Our target was the chemotaxis protein CheY from Rhodobacter.

Its sequence was: MPDTPLLPRLRQDPAMPPLPARIVAFCQSPGSPLDRHIAMLIGQGIHVTIVPLRHVPLEWFDRYATSHDLALVDADFLGDKFAMIDFGMRLRRYSPGLPVIMLSSRVAASDRSTERMAFCDITLRLPADGDDVAAALPLAMENHAYWRDSRDAARAMPRA

The starting minibinder was: MKKYIVELLAQSEDGDKFYTKAEIDELQLYVLRNNGSFQFEDEDGDLKLATADSKNVKVLEEE

Every structure and binding effect that follows was predicted by computation, and none was measured.

We began with S to F at position 37, in the binder's third strand. The starting design had no reliable placement on the target, so S37 had no known partners. Compared with that incumbent, the swap produced looser predicted binding. The variant did not settle anywhere either, leaving no contacts to explain why.

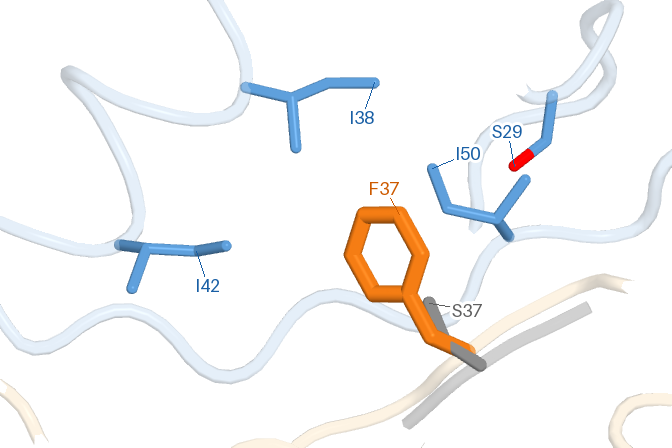
S to F at position 37 near target S29, I38, I42 and I50, with the old side chain gray, the new one orange and target residues blue. Here and below, any dashes link polar atoms that lie close in one sampled model; a bond that most other predictions lack is treated as absent in the text.

The second step paired M to F at position 1, the binder's tip, with L to V at position 27, in its helix. Neither old residue had assignable contacts. Following these swaps, the modelled complex showed impaired binding. Its placement stayed uncertain, and we could not blame either swap alone.

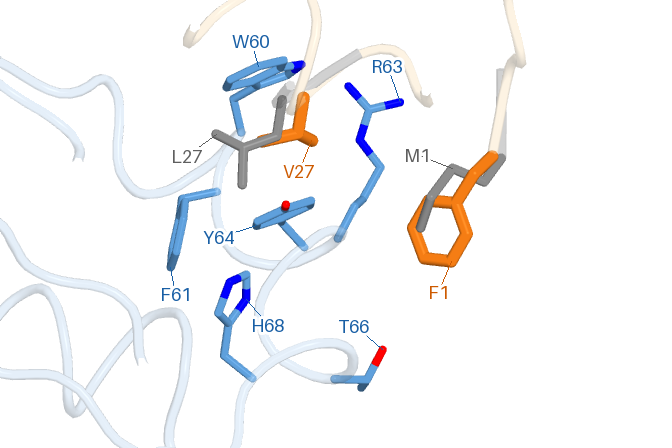
The swaps at positions 1 and 27, with target W60, F61, Y64 and H68.

Next came Q to R at position 39, another third-strand residue without known partners. Predicted affinity declined from the incumbent's. The long, charged arginine found no dependable docking site, so the cause remained open.

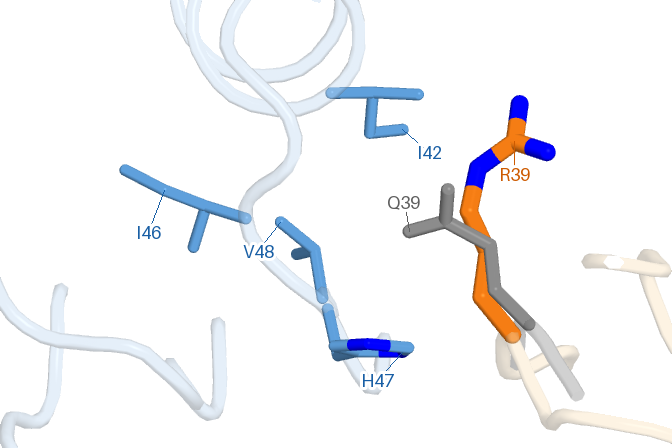
Q to R at position 39, with target I42, I46, H47 and V48.

Step four combined Q to T at position 39 with L to M at position 47, in the fourth strand, both still without defined contacts. The complex was predicted to form far more readily, and this became the incumbent.

Now we had an interface to look at. Binder T39 paired its backbone with that of target V48, made further hydrogen bonds to the V48 backbone and to H47, and packed against I42 and H47. Binder M47 lay against target G45 and H47. Threonine favors strands and carries a short hydroxyl, so it plausibly helped join the two proteins' strands, although methionine may share the credit.

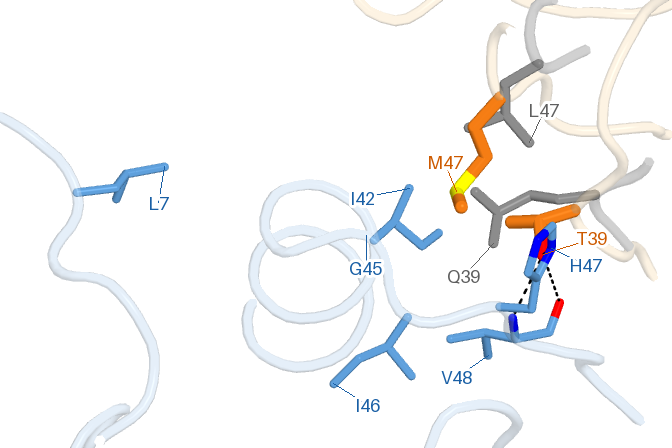
The swaps at binder positions 39 and 47, with target I42, G45, H47 and V48.

We then tried D to Q at position 25, N to T at position 34 and F to N at position 38. These residues, in the second strand, helix and third strand, had rested on target Y64, L53 and T49, respectively. The trio produced much looser predicted binding.

Q25 now hydrogen-bonded to target S67, T34 only grazed P52, and N38 hydrogen-bonded to T49. Binder L27 and Q28 gained contacts, but T39 and E41 lost their hydrogen bonds to target H47. The new polar contacts apparently could not repay the lost packing and the disturbed strand.

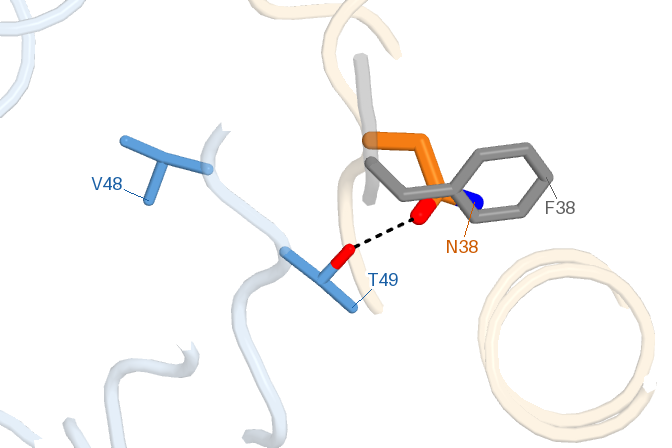
F to N at position 38, with target V48 and T49.

Step six made E to D at position 26 and T to I at position 39. From the helix, E26 had formed a salt bridge with target R63 and both packed on and hydrogen-bonded to Y64, while T39 had held I42, H47 and V48. The modelled complex showed severely impaired binding.

The binder docked differently. D26 had no lasting partner, and I39 paired with the backbone of target I50 and packed on V51, F61 and Y64. Isoleucine lacks threonine's hydroxyl and aspartate has less reach than glutamate, so either could have unseated the binder.

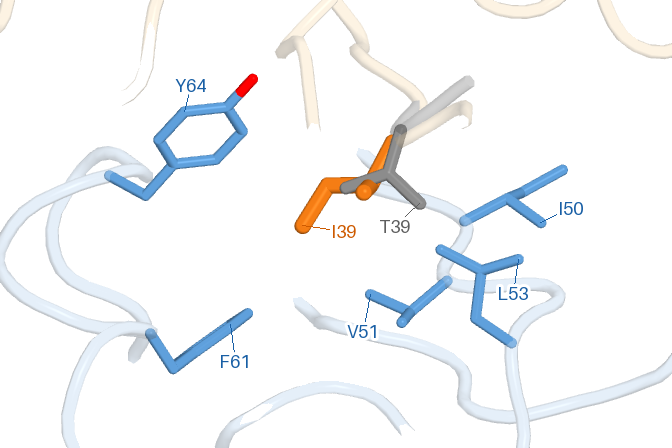
T to I at position 39, with the old binder laid onto the new pose beside target I50, V51, F61 and Y64.

Then came F to Y at position 40, a third-strand residue that only brushed target H47. Predicted affinity hardly departed from the incumbent's, and we kept phenylalanine. Tyrosine brushed H47 too, suggesting that its hydroxyl had little to do. Elsewhere, binder E26 gained packing on target W60, and binder E41 let go of H47.

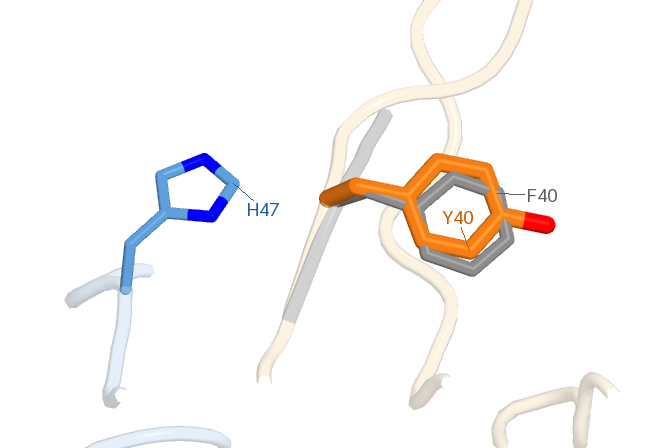
F to Y at position 40, with target H47.

Step eight was E to D at position 41, where the glutamate had packed on and hydrogen-bonded to target H47. The complex was predicted to form more readily, giving a new incumbent.

D41 kept the hydrogen bond without the packing. Binder E26 gained contact with target W60, and T39 added a backbone hydrogen bond with target R22. Perhaps the shorter acid held the histidine with less flexibility and let the strand sit more snugly.

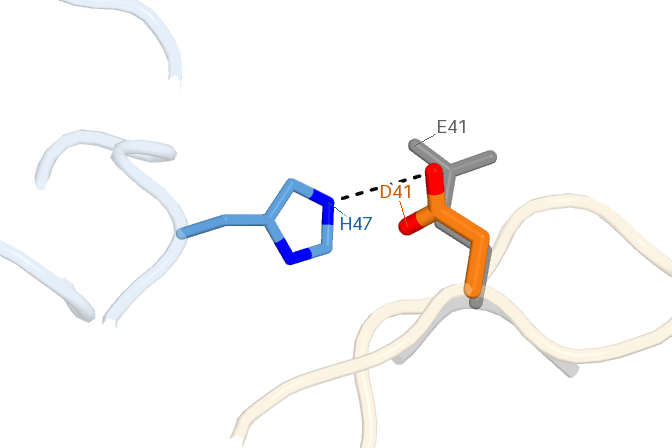
E to D at position 41, with target H47.

We moved to L to Y at position 27 and N to L at position 35. L27 had nestled among target W60, F61 and Y64, while N35, in a loop, skimmed S29 and P52. The pair produced looser predicted binding.

Y27 kept W60 and Y64 but lost F61, and L35 still only skimmed P52. Binder V31 picked up target T49, while D25 left Y64. A hydroxyl may be unwelcome in this aromatic patch, though the loop swap could also have mattered.

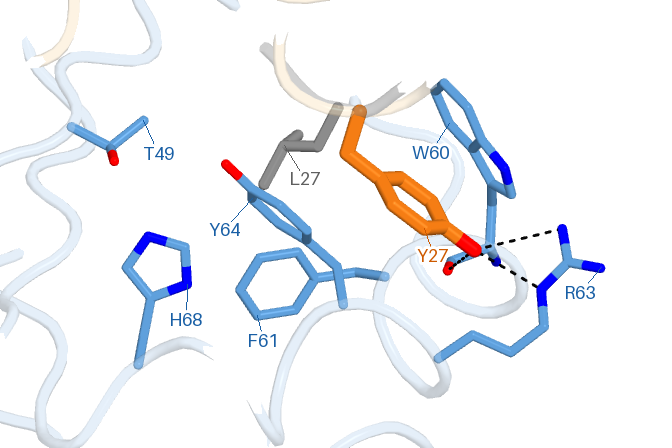
L to Y at position 27, with target T49, W60, F61, Y64 and H68.

Step ten brought D to E at position 25, F to E at position 40 and M to K at position 47. D25 had leaned on target Y64, F40 had grazed R22 and H47, and M47 had covered G45 and H47. The modelled complex showed greatly impaired binding. It no longer had a trustworthy placement, possibly because two greasy side chains beside the paired strands had become charged.

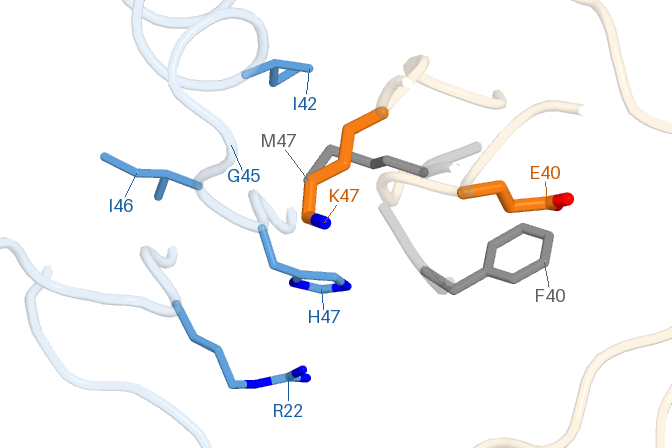
The swaps at binder positions 40 and 47, with target R22, I42, G45 and H47.

Next we combined D to E at position 25, L to Q at position 27 and F to E at position 38. The old residues had packed on target Y64, the aromatic patch and T49, respectively. Predicted affinity fell far below the incumbent's.

The binder shifted, with E25 on target P30, Q27 barely reaching D35, and E38 hydrogen-bonding to S29 and packing on I50. Making two hydrophobic contact residues polar probably removed much of what held the earlier arrangement.

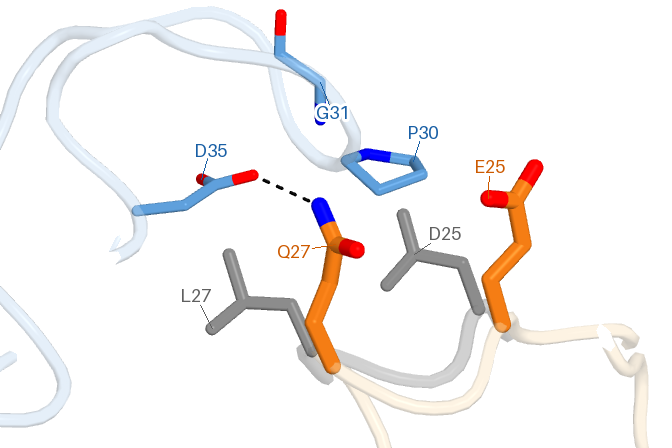
The swaps at positions 25 and 27, with the old binder laid onto the new pose beside target P30, G31 and D35.

Step twelve made L to F at position 27, K to D at position 55 and E to L at position 63. L27 had touched target W60, F61 and Y64, while the other two, both in loops, had no steady partners. The complex was predicted to form more readily, and all three swaps entered the incumbent.

F27 kept leucine's partners and added target T49 and H68, and binder V31 also reached T49. D55 and L63 stayed clear of the target. A larger, wholly nonpolar ring filling the patch was the likeliest explanation, though we never tested it alone.

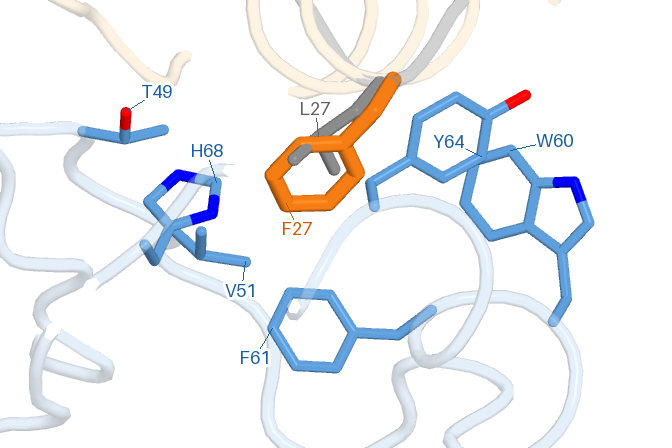
L to F at position 27, with target T49, W60, F61, Y64 and H68.

We followed with D to E at position 16 and Y to W at position 30. D16, in the second strand, had no regular contact, and Y30, in the helix, packed on target L53 and W60. The pair produced roughly equivalent predicted binding, so the incumbent stayed. E16 remained unengaged. W30 added target V51 and P57, but binder D25 lost Y64, which may have offset the gain.

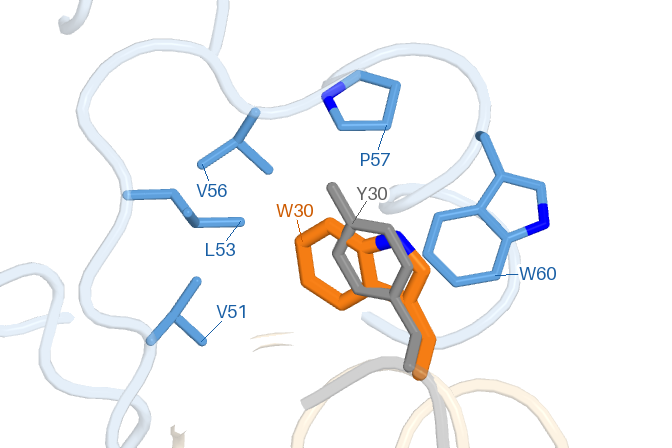
Y to W at position 30, with target V51, L53, P57 and W60.

Step fourteen was S to N at position 12 and N to G at position 35. S12, in the first strand, had no stable partner, and N35 just grazed target P52. The modelled complex showed essentially unchanged binding, and neither swap was kept. The new residues behaved like the old, as we might expect away from the core of an interface.

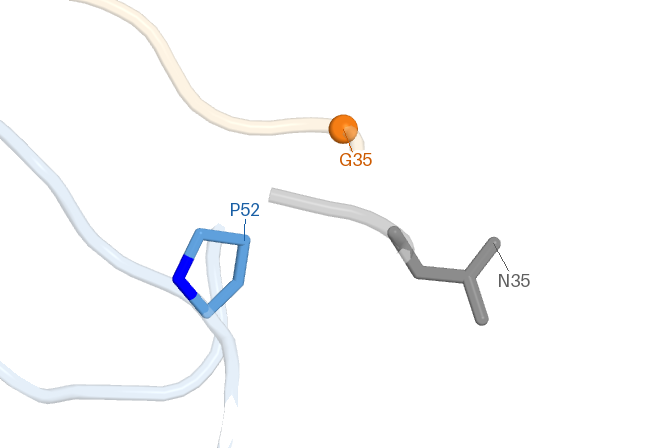
N to G at position 35, with target P52.

Then we took Y to W at position 30 by itself, again replacing the ring that lay on target L53 and W60. Predicted affinity stayed about level, and tyrosine remained. Once more the binder gained V51 and P57 while D25 lost Y64, so that trade belonged to tryptophan. Touching more of the target did not guarantee a better design.

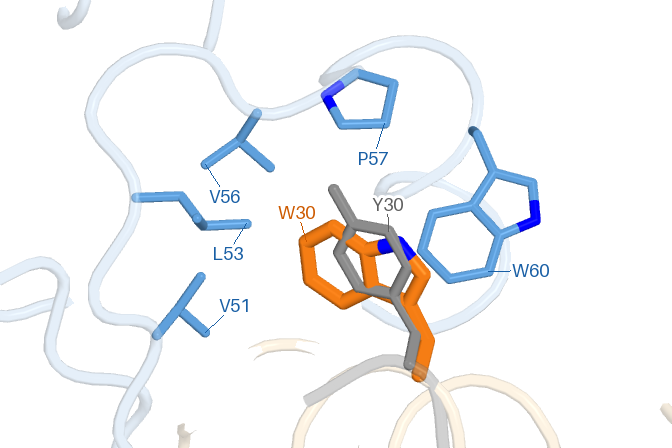
Y to W alone at position 30, with target V51, L53, P57 and W60.

Step sixteen combined D to R at position 25 with Y to R at position 30, replacing residues that rested on target Y64 and on L53 and W60. The complex was predicted to form far less readily. No credible placement survived. Arginine was probably a poor substitute for a ring on that hydrophobic surface, but the charge reversal at 25 could have contributed.

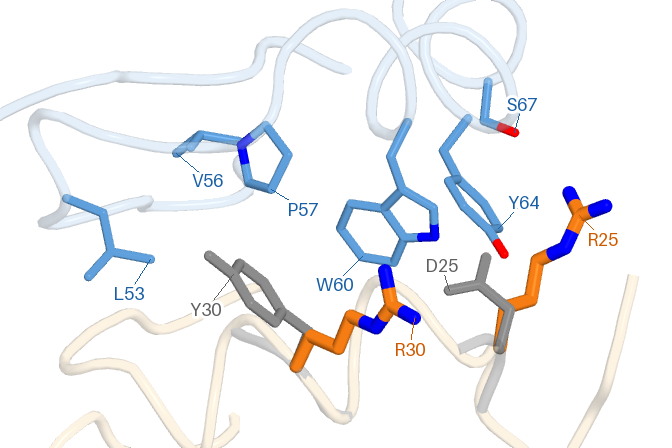
The swaps at positions 25 and 30, with the variant laid onto the earlier pose beside target L53, W60, Y64 and S67.

The best design was therefore the one from step twelve, carrying F27, T39, D41, M47, D55 and L63. It had a confidently modelled interface and far better predicted binding than the start.

Its sequence was: MKKYIVELLAQSEDGDKFYTKAEIDEFQLYVLRNNGSFTFDDEDGDMKLATADSDNVKVLEEL

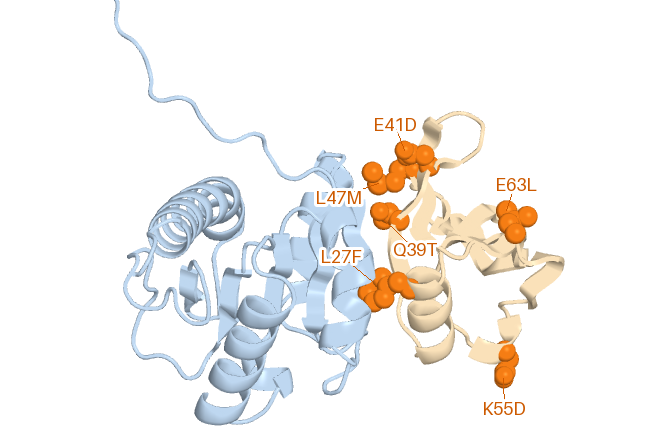
The final complex, with the target pale blue, the binder pale orange and side chains changed from the start as orange spheres.

So what did this target want? The predictions favored two neighboring grips. One was strand pairing, with binder S37 and T39 meeting the backbone of target I50 and V48. Around it they favored threonine at binder position 39, a short acid at 41 and methionine at 47, all touching target H47, with F38 covering target T49.

The other was a helix against the target's aromatic patch of W60, F61 and Y64. There they favored phenylalanine at binder position 27, tyrosine or tryptophan at 30 and glutamate at 26, with D25 resting on target Y64 and N34 on L53. Positions 12, 16, 35 and 40 tolerated the modest swaps we tried.

The predictions argued against arginine or isoleucine at 39, and against trading the packing residues at 27, 30, 38 and 47 for polar or charged ones, although most of those warnings came from swaps made together.